# Antibody Fv design against an NlpC/P60 domain-containing protein

The target is an NlpC/P60 domain-containing protein from Alphaproteobacteria.

Target sequence: MDRLVGSYLMTPVDQTQFAGEGVGGNCVQASVASILDLPLSAVPHFLEAAPTPSEWELAFWDWCEERGIGLIRRSGEWIFDGYYLASGPSPRGVNHMVVYRDGVLAHDPHPSRAGVLEVRQTWVLAPLDPAAIRLRTAVSA

Starting Fv, numbered sequentially along each chain rather than by an antibody scheme: VH: EVQLQQSGAELVRAGSSVKMSCKASGYTFTDYVMNWVKQRPGQGLEWIGYIFPYNDDTKYNEKFKGKTTLTVDKSSSTAYMQLRSLTSEDSAVYFCARELYSSFDSDIDYWGQGTTLTVSS VL: DISMTQGTSSLSARLGDRVTISCRASQDIRSFLNWYQQKPDGTVSLLIYYADDLASGVPSRFSGSGSGTDYSLTISTLEQEDIATYFCQQTYSIPYTFGGGTKLEIK

Co-folded model of the target and the binder:
Amino acid sequence: MDRLVGSYLMTPVDQTQFAGEGVGGNCVQASVASILDLPLSAVPHFLEAAPTPSEWELAFWDWCEERGIGLIRRSGEWIFDGYYLASGPSPRGVNHMVVYRDGVLAHDPHPSRAGVLEVRQTWVLAPLDPAAIRLRTAVSA
Amino acid sequence: EVQLQQSGAELVRAGSSVKMSCKASGYTFTDYVMNWVKQRPGQGLEWIGYIFPYNDDTKYNEKFKGKTTLTVDKSSSTAYMQLRSLTSEDSAVYFCARELYSSFDSDIDYWGQGTTLTVSS
Amino acid sequence: DISMTQGTSSLSARLGDRVTISCRASQDIRSFLNWYQQKPDGTVSLLIYYADDLASGVPSRFSGSGSGTDYSLTISTLEQEDIATYFCQQTYSIPYTFGGGTKLEIK
């Protein structure tokens, strides 16, 4: 756990699918894979099977619950210690999800690395078993 | 500019079928799910179902599954809804409404003007 | 099916009033709840999604709140252009049902 003080052991995962190809980009899949240190294939492409916002969000919640992960969604920009997700409009004109750490962009799975123009939602993945928490202390931030 | 132009008002006889259209412009048709919604006079709104033009996937309100067929023509960016075995209960305004496929922003963001259907006995 | 109940079908208020419109679901919908505005000319637009997220371009005087089965739409300072009928909709499970609507009038 404390090996992450002053640095973060996150293996960035890039998206392989982009908005405008008749199917939504897989930025959610890639961002979740990054924050959980999973290969891309271990995370569902939620938008592919559930094309509406409500349907894919419910699928995301259910997937997290099955893995013992509490998913917390907040409107607007909220800052948390450690890794979390942020979503909002991108410079490309589509909404996008990226990885934040301690209020700062940590990884954008899109090749542009441009992030989001505004954080409209903040998402925290909190393991339900406290011993599995991968949070960073305020000292490491 | 985004437009959802629905076909004109219909007056039809009970027992027949009708097919109404919703022509999309100003955006990439296959990036958006197309919903259909019914509004009877003095009643609220009823979700009929949706179709995703990219792959023709559909979901229906079970109430409408035997009544309606949703289709798209990608080459003309047009969504269609067919209603069959019409009764007076089908007299309503019918809306098409788009919904961005890969958005965190909102479900439905733009509605057509509505098509009024009147079913005569 | 999940039924959505708006307890008031018609509401009158003055310009500048704070207005609250309620919506109750027949079961927990985990905040998968939208609010729509239908103007007198029939035009429908989205105001709020996921119970409390403001849709793009919607004035900040509109807000949503609630969780579980109980949800509310609030207009902090009523304006002339807010004359409309307001519908809630759950998007938790198919069929995605609407409330019966609340017609808002200015006296």
């Amino acid at each position: 756990m404390d090996r992450l003080v002053g640095s973060y052991l996150m293996t960035p995962v890039d998206q392989t699918q982009f908005a405008g190809e008749g199917v939504g980009g897989n930025c959610v899949q890639a961002s979740v894979a990054s924050i959980l240190d999973l290969p891309l294939s271990a995370v569902p492409h939620f938008l592919e099977a559930a094309p509406t916002p409500s349907e894919w969000e419910l699928a995301f919640w259910d997937w997290c619950e099955e893995r013992g992960i509490g998913l917390i969604r907040r409107s607007g920009e909220w800052i948390f210690d450690g890794y979390y997700l942020a979503s909002g409009p991108s410079p490309r004109g589509v909404n996008h999800m990226v990885v934040y750490r301690d209020g700062v962009l940590a990884h954008d799975p899109h090749p542009s690395r441009a992030g989001v123009l505004e954080v409209r939602q903040t998402w925290v993945l909190a393991p339900l078993d406290p011993a599995a928490i991968r949070l960073r202390t305020a000292v490491s931030a | 500019e985004v437009q959802l132009q629905q076909s004109g008002a219909e007056l039809v006889r009970a027992g027949s079928s009708v097919k109404m259209s919703c022509k999309a412009s100003g955006y990439t048709f296959t990036d958006y799910v197309m919903n259909w919604v019914k509004q009877r006079p003095g009643q609220g709104l009823e979700w009929i179902g949706y179709i995703f033009p990219y792959n023709d996937d559909t979901k229906y309100n079970e109430k409408f599954k035997g009544k309606t067929t949703l289709t798209v023509d990608k080459s003309s960016s047009t969504a269609y809804m067919q209603l069959r075995s019409l009764t007076s209960e089908d007299s309503a305004v019918y809306f098409c409404a788009r919904e961005l496929y890969s958005s965190f922003d909102s479900d439905i963001d733009y509605w057509g003007q509505g098509t009024t259907l009147t079913v005569s006995s | 099916d999940i039924s959505m109940t708006q307890g008031t079908s018609s509401l009158s208020a003055r310009l500048g009033d704070r207005v609250t419109i309620s919506c109750r679901a027949s079961q927990d919908i985990r905040s998968f709840l939208n609010w729509y505005q239908q103007k007198p000319d029939g035009t429908v637009s989205l105001l709020i999604y996921y119970a409390d997220d403001l849709a793009s371009g919607v004035p900040s005087r509109f807000s949503g709140s609630g969780s579980g089965t109980d949800y509310s739409l609030t207009i902090s300072t009523l304006e002339q252009e807010d004359i409309a009928t307001y519908f809630c909709q759950q998007t938790y499970s198919i069929p995605y049902t609407f409330g019966g609507g609340t017609k808002l009038e200015i006296k």

None of these binders has been made or assayed, so every structure and binding effect is a prediction.

Step 1. The swap is light tyrosine 50 to alanine, in CDR-L2, and predicted affinity is lower. The tyrosine ring lies against Arg73 on a target strand, which alanine hardly reaches. Heavy Asp107 also loses its hydrogen bonds to target Ser54, and heavy Tyr101 its bond to the backbone of target Glu48. An aromatic face is a good partner for arginine, and removing it probably takes support from the nearby CDR-H3 as well. The starting design remains the parent, the best design so far, against which the next step is judged.

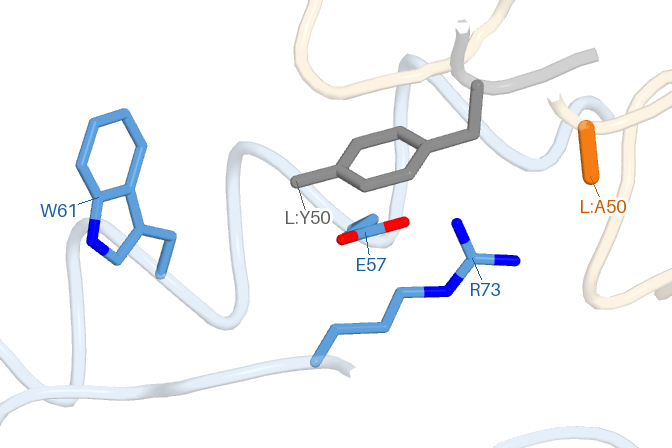
Light tyrosine 50 to alanine beside target Glu57, Trp61 and Arg73, with the old side chain gray, the new one orange and target residues blue. Here and below, any dashes link polar atoms that lie close in one sampled model; the description keeps to bonds found in a majority of the models.

Step 2. Heavy aspartate 31 to threonine, in CDR-H1, is paired with heavy leucine 100 to glutamate, in CDR-H3. Predicted affinity is about the same. Asp31 only grazes target Gly20 and Gly22, and threonine makes no lasting contact. Leu100 brushes target Pro51 and Pro53, as does glutamate, which also comes near target Asn95. Both positions are marginal in this pose, which may explain why moving a negative charge between them matters so little. Neither swap is kept.

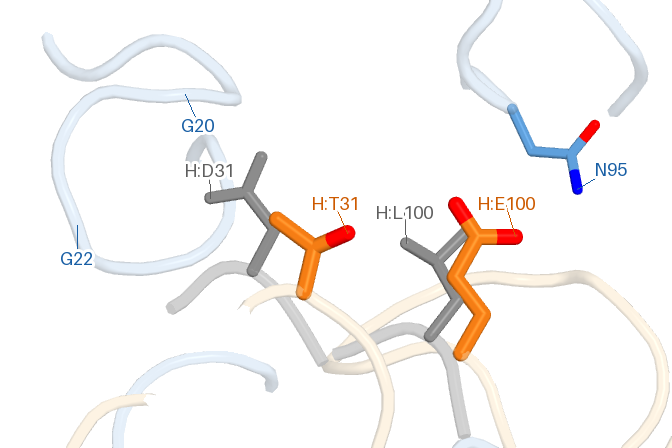
Heavy leucine 100 to glutamate and heavy aspartate 31 to threonine, with target Gly20, Gly22 and Asn95.

Step 3. Heavy tyrosine 50 to phenylalanine, in CDR-H2, is predicted to impair binding severely. In the parent, the tyrosine rests against target Pro51, Thr52 and Glu55 and hydrogen-bonds to Glu55. The variant yields no reliable model of the complex, so its contacts cannot be read. Since the swap removes only the hydroxyl, the likely cause is the lost bond: a carboxylate pressed against a binder needs a donor, and a bare ring offers none. The tyrosine stays.

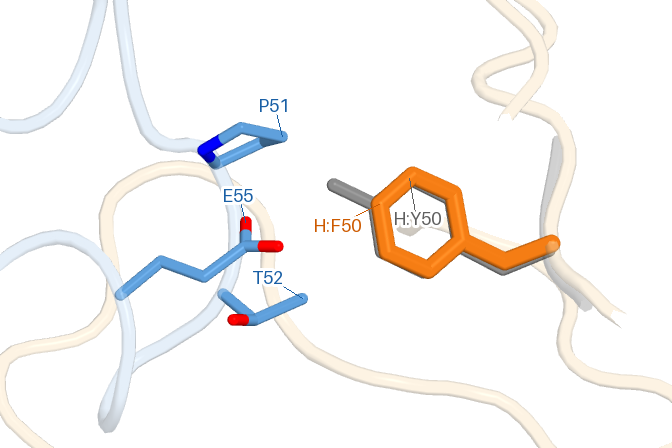
Heavy tyrosine 50 to phenylalanine, overlaid on the parent's pose with target Pro51, Thr52 and Glu55.

Step 4. Heavy tyrosine 50 to phenylalanine now comes with light arginine 30 to lysine, in CDR-L1. The pair underperforms badly in silico, and the complex cannot be modelled with confidence. The parent's light Arg30 lies along target Trp61 and forms a salt bridge with target Asp62. Lysine keeps the charge but lacks the flat guanidinium group that suits a tryptophan. The heavy swap alone produces a similar drop, however, so the lysine cannot be judged. Both are dropped.

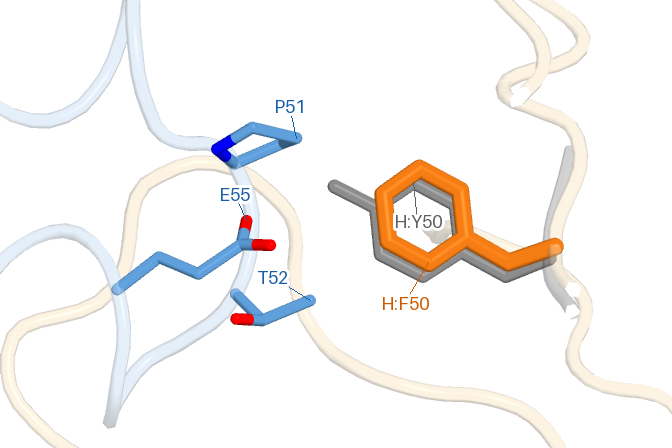
Heavy tyrosine 50 to phenylalanine from this pair, overlaid on the parent's pose near target Pro51, Thr52 and Glu55.

Step 5. With light serine 56 to glycine, in CDR-L2, predicted affinity is essentially unchanged. Neither residue holds a steady contact with the target in this pose, so there appears to be little for the smaller, more flexible glycine to disturb. The parent keeps its serine.

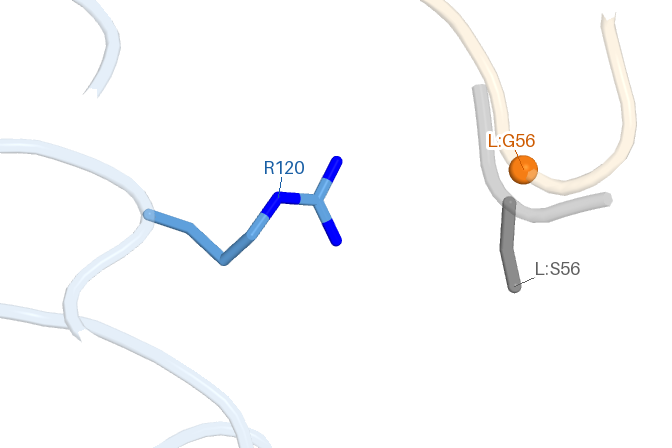
Light serine 56 to glycine, shown with target Arg120.

Step 6. Heavy tyrosine 54 to phenylalanine, in CDR-H2, is computed to be neutral. Both rings lie against target Glu21 and Gly22. Unlike the hydroxyl at heavy 50, this one makes no hydrogen bond to the target, so the ring seems to supply the contact. Heavy Tyr101 again loses its bond to the backbone of target Glu48, which suggests that bond is dispensable. The parent is unchanged.

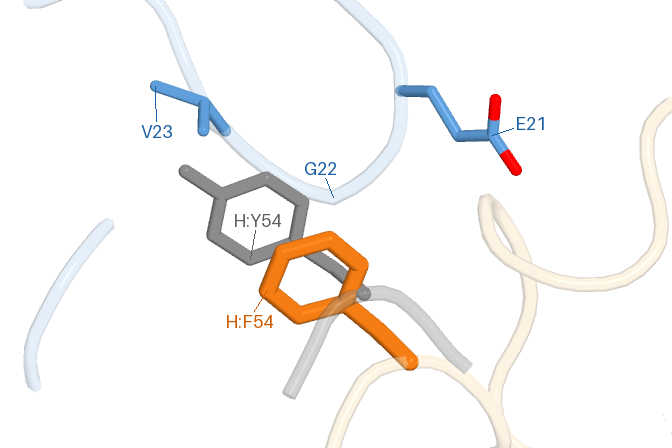
Heavy tyrosine 54 to phenylalanine beside target Glu21, Gly22 and Val23.

Step 7. The swaps are heavy tyrosine 101 to leucine, in CDR-H3, and light threonine 91 to serine, in CDR-L3. Predicted affinity is much lower, and the model finds no dependable placement for the Fv. The parent's heavy Tyr101 touches target Val23 and Pro51 and hydrogen-bonds to the backbone of target Leu47 and Glu48, while light Thr91 hydrogen-bonds to target Ser54. Serine retains a hydroxyl, whereas leucine gives up both ring and hydroxyl. That makes leucine the likelier cause, though this step cannot separate them. Neither is carried forward.

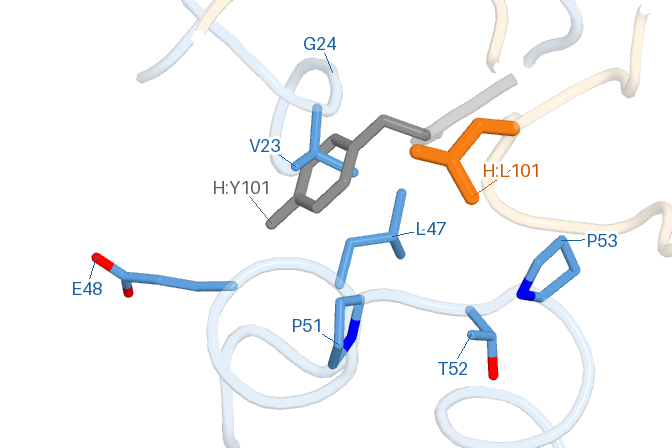
Heavy tyrosine 101 to leucine among target Val23, Gly24, Leu47, Glu48, Pro51, Thr52 and Pro53.

Step 8. Heavy tyrosine 54 to tryptophan and heavy lysine 59 to glutamine, both in CDR-H2, are together computed to be unfavorable. Tryptophan covers target Glu21 and Gly22 much as tyrosine does. Lys59, however, forms a salt bridge with target Glu55, and neutral glutamine only skims that residue. CDR-H3 also trades contacts: heavy Phe104 gains a backbone hydrogen bond to target Arg73 but leaves target Cys27. The lost charge pair is a plausible cause, although the larger ring may contribute. The parent stands.

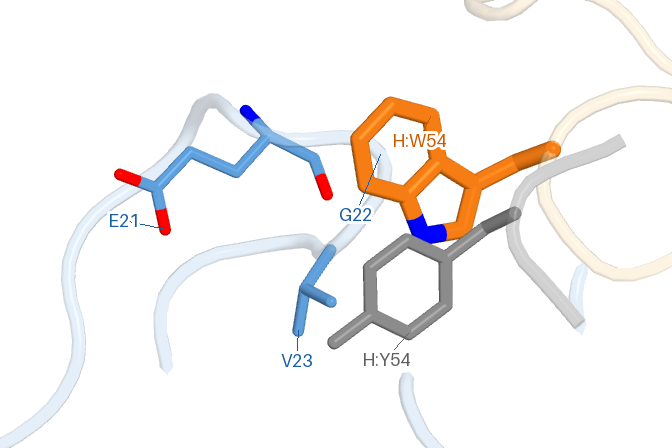
Heavy tyrosine 54 to tryptophan beside target Glu21, Gly22 and Val23.

Step 9. Heavy phenylalanine 104 to leucine, in CDR-H3, is predicted to improve binding. Phenylalanine sits among target Cys27, Val28, Trp56, Ser87, Asn95, His96 and Met97. Leucine keeps Val28, Asn95, His96 and Met97, gives up the others, and adds a hydrogen bond from its backbone to Asn95. A smaller hydrophobic side chain may let the loop settle where its main chain can pair with the target, so touching more residues need not mean a better fit. This variant becomes the parent.

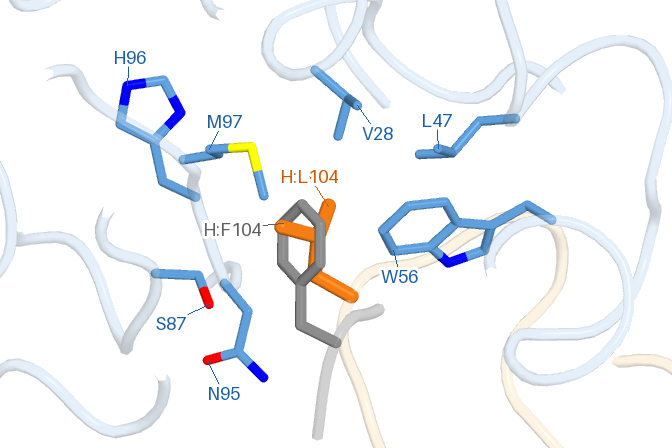
Heavy phenylalanine 104 to leucine among target Val28, Leu47, Trp56, Ser87, Asn95, His96 and Met97.

Step 10. The swap is heavy tyrosine 101 to leucine, this time alone, and it underperforms the new parent by a wide margin in silico. Here the tyrosine lies against target Gly22, Val23 and Pro51. Leucine makes only glancing contact with target Pro51, Thr52, Pro53 and Trp56, and light Thr91 now bonds to target Ser54 through its backbone instead of its side chain. Leucine seems unable to span the two target loops as tyrosine does, which could also account for step 7. Tyr101 is retained.

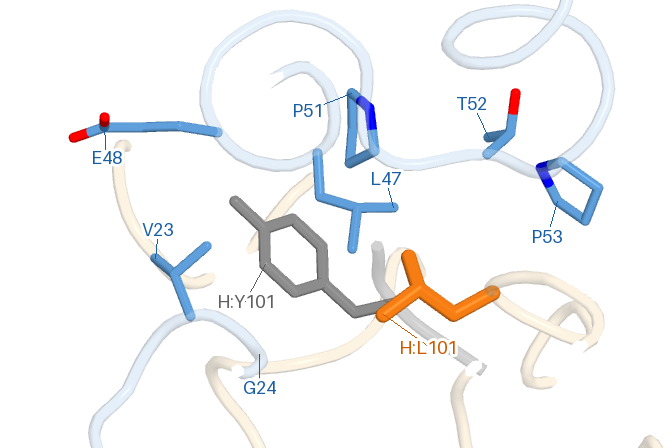
Heavy tyrosine 101 to leucine as a single swap, with target Val23, Gly24, Leu47, Glu48, Pro51, Thr52 and Pro53.

Step 11. Heavy tyrosine 50 to phenylalanine is combined with heavy leucine 100 to phenylalanine. The result is computed to be strongly unfavorable, with no trustworthy bound structure. In the parent, Tyr50 still hydrogen-bonds to target Glu55, while Leu100 merely brushes target Pro51 and Pro53. Losing the hydroxyl probably suffices, as in step 3, so little can be said about a ring at heavy 100. Both swaps are discarded.

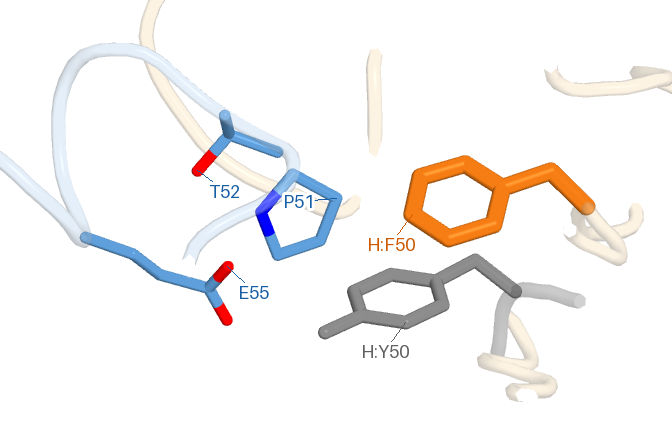
Heavy tyrosine 50 to phenylalanine next to target Pro51, Thr52 and Glu55.

Step 12. This step takes heavy leucine 104 to isoleucine and light tyrosine 92 to glutamate, in CDR-L3. Predicted affinity is far lower, and the binding mode is left uncertain. Isoleucine branches next to the backbone and might disturb the bond that Leu104 makes to target Asn95. Glutamate replaces a ring resting on target Leu58 with a negative charge, beside a helix already carrying Glu55, Glu57 and Asp62. Either swap could be responsible, and neither is kept.

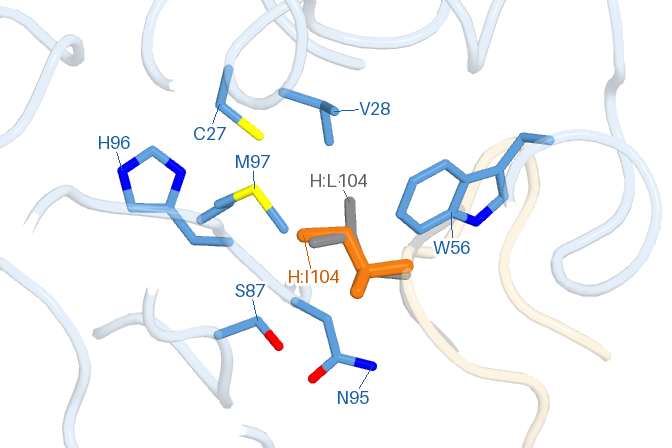
Heavy leucine 104 to isoleucine with target Cys27, Val28, Trp56, Ser87, Asn95, His96 and Met97.

Step 13. Heavy threonine 30 to valine, in CDR-H1, together with light tyrosine 50 to leucine, is predicted to impair binding. Threonine and valine alike only graze target Gly22. At light 50, firm contact with target Arg73 gives way to faint contacts with target Ser54, Glu57 and Arg73. The heavy swap is not isolated, but the resemblance to step 1 suggests that Arg73 prefers a flat ring to an aliphatic side chain. The parent is retained.

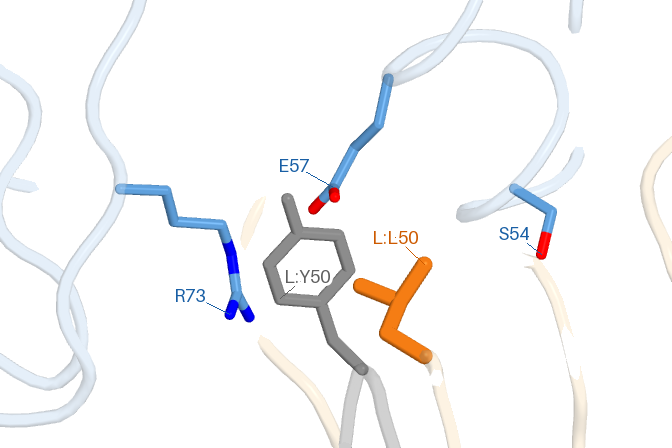
Light tyrosine 50 to leucine with target Ser54, Glu57 and Arg73.

Step 14. The swaps are heavy serine 102 to asparagine and heavy isoleucine 108 to lysine, both in CDR-H3. The pair outperforms the parent in silico. Ser102 hydrogen-bonds to the backbone of target Leu47 and pairs main chain to main chain with target Pro51. Asparagine gives up those bonds and sits loosely by target Gly93 and Val94, and neither residue at heavy 108 engages the target steadily. These local contacts do not explain the gain.

CDR-H3 appears instead to sit differently. In the new model, heavy Tyr101 and Leu104 no longer hold steady contacts, heavy Ser106 hydrogen-bonds to target Asn95, and heavy Asp107 forms a salt bridge with target Arg120. Neither swap can be credited alone, and both pass into the new parent.

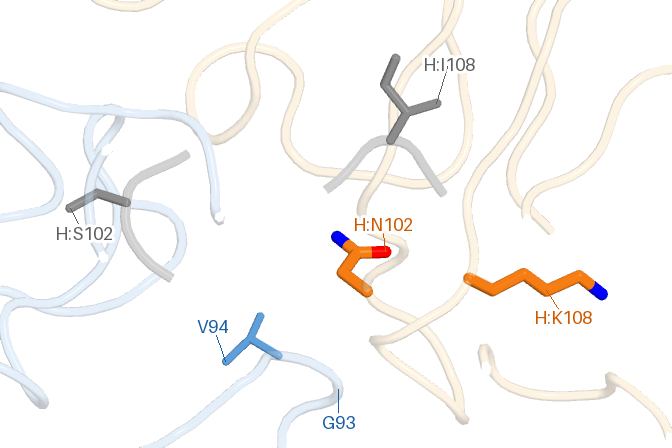
Heavy serine 102 to asparagine and heavy isoleucine 108 to lysine near target Gly93 and Val94, with the old binder overlaid on the new pose.

Step 15. For heavy phenylalanine 52 to tyrosine, in CDR-H2, with light arginine 30 to glutamine, predicted affinity is lower. Either ring at heavy 52 rests on target Pro51. Glutamine at light 30 loses both the contact with target Trp61 and the salt bridge to target Asp62, leaving only a slight touch on target Leu58. Removing a positive charge from this acidic helix is the more likely cause, though the added hydroxyl is not tested separately. The parent keeps both original residues.

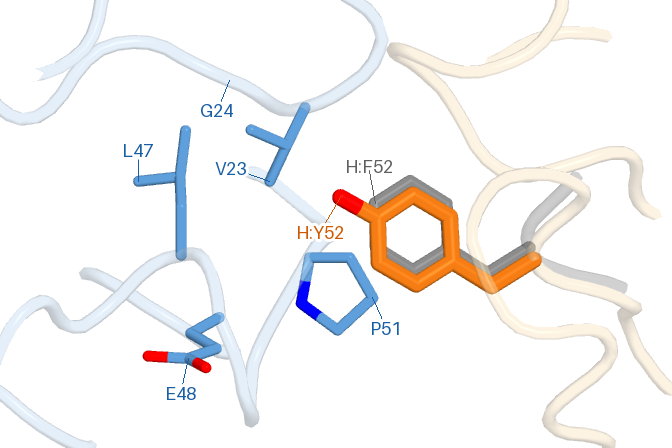
Heavy phenylalanine 52 to tyrosine with target Val23, Gly24, Leu47, Glu48 and Pro51.

Step 16. Heavy tyrosine 54 to histidine plus light tyrosine 50 to phenylalanine performs on a par with the parent in silico. The heavy tyrosine lies on target Gly22 and Val23, whereas histidine lies on target Glu21 and Gly22 and hydrogen-bonds to the Glu21 backbone. Heavy Asn102 also gains a bond to the backbone of target Ala50, yet the added bonds bring no net predicted benefit. Phenylalanine at light 50 preserves the contact with target Arg73, consistent with the ring mattering more than the hydroxyl. Neither swap is adopted.

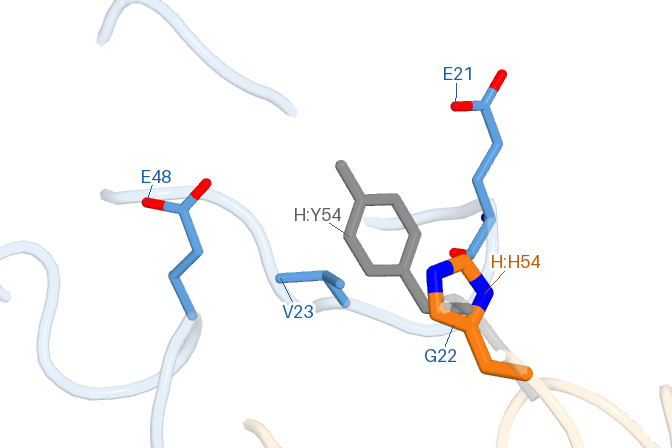
Heavy tyrosine 54 to histidine with target Glu21, Gly22, Val23 and Glu48.

Step 17. Heavy tyrosine 101 to phenylalanine and light tyrosine 92 to tryptophan are jointly predicted to impair binding greatly. Tyr101 has no steady target contact in this parent, while phenylalanine settles against target Pro53, which heavy Leu100 now leaves. Tryptophan keeps the contact with target Leu58, but light Phe32 loses its own, and light Arg30 loses its salt bridge to target Asp62. New hydrogen bonds, including light Tyr49 to target Arg120 and light Tyr96 to target Thr52, evidently do not compensate. Each new ring may displace a neighbor, and the two effects cannot be separated. Both swaps are rejected.

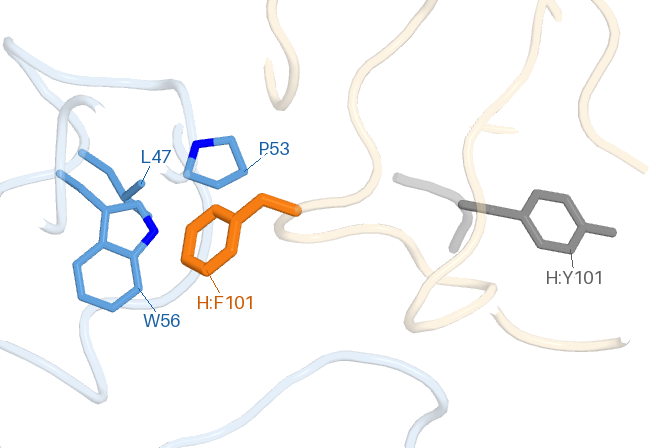
Heavy tyrosine 101 to phenylalanine near target Leu47, Pro53 and Trp56, with the old binder overlaid on the new pose.

The best design is the one from step 14, carrying heavy phenylalanine 104 to leucine, heavy serine 102 to asparagine and heavy isoleucine 108 to lysine. Its predicted affinity is far higher than that of the start, and its interface is modelled with confidence.

Final sequence: VH: EVQLQQSGAELVRAGSSVKMSCKASGYTFTDYVMNWVKQRPGQGLEWIGYIFPYNDDTKYNEKFKGKTTLTVDKSSSTAYMQLRSLTSEDSAVYFCARELYNSLDSDKDYWGQGTTLTVSS VL: DISMTQGTSSLSARLGDRVTISCRASQDIRSFLNWYQQKPDGTVSLLIYYADDLASGVPSRFSGSGSGTDYSLTISTLEQEDIATYFCQQTYSIPYTFGGGTKLEIK

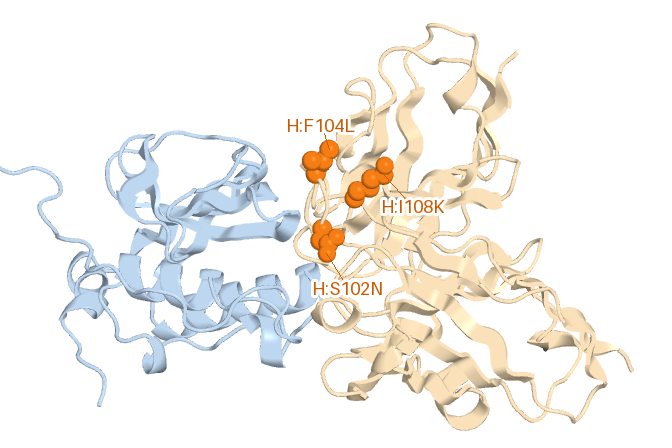
The whole final complex, with the target pale blue, the binder pale orange and side chains that differ from the start as orange spheres.

The predictions favor a binder anchored on the target helix from Pro53 to Asp62. Target Glu55 calls for hydrogen-bond donors, supplied by heavy Tyr50 and light Tyr96, and every variant lacking the heavy hydroxyl fares far worse. Light Thr91 bonds to target Ser54, and the rings of light Phe32 and Tyr92 cover target Leu58. Target Trp61 and Asp62 suit an arginine at light 30. Paired swaps caution against neutralizing that residue or heavy Lys59, and against glutamate or tryptophan at light 92.

Beside the helix, target Arg73 favors an aromatic ring at light 50 over alanine or leucine, with light Asp53 providing the opposite charge. Heavy Val33 and Phe52 give hydrophobic cover to target Pro51. The target loop around Gly22 is more permissive, accepting tyrosine, phenylalanine or, in a paired swap, histidine at heavy 54.

In CDR-H3, the predictions favor leucine over phenylalanine at heavy 104, Asn102 together with Lys108, and keeping Tyr101, whose role the final contacts leave unexplained. The final pose adds polar contacts from heavy Ser106 to target Asn95, heavy Asp107 and light Ser56 to target Arg120, light Tyr49 to target Gln121, and heavy Asp31 to the backbone of target Gly20. The neutral results at light 56 and heavy 31 predate that pose, so those positions should not be assumed free to change.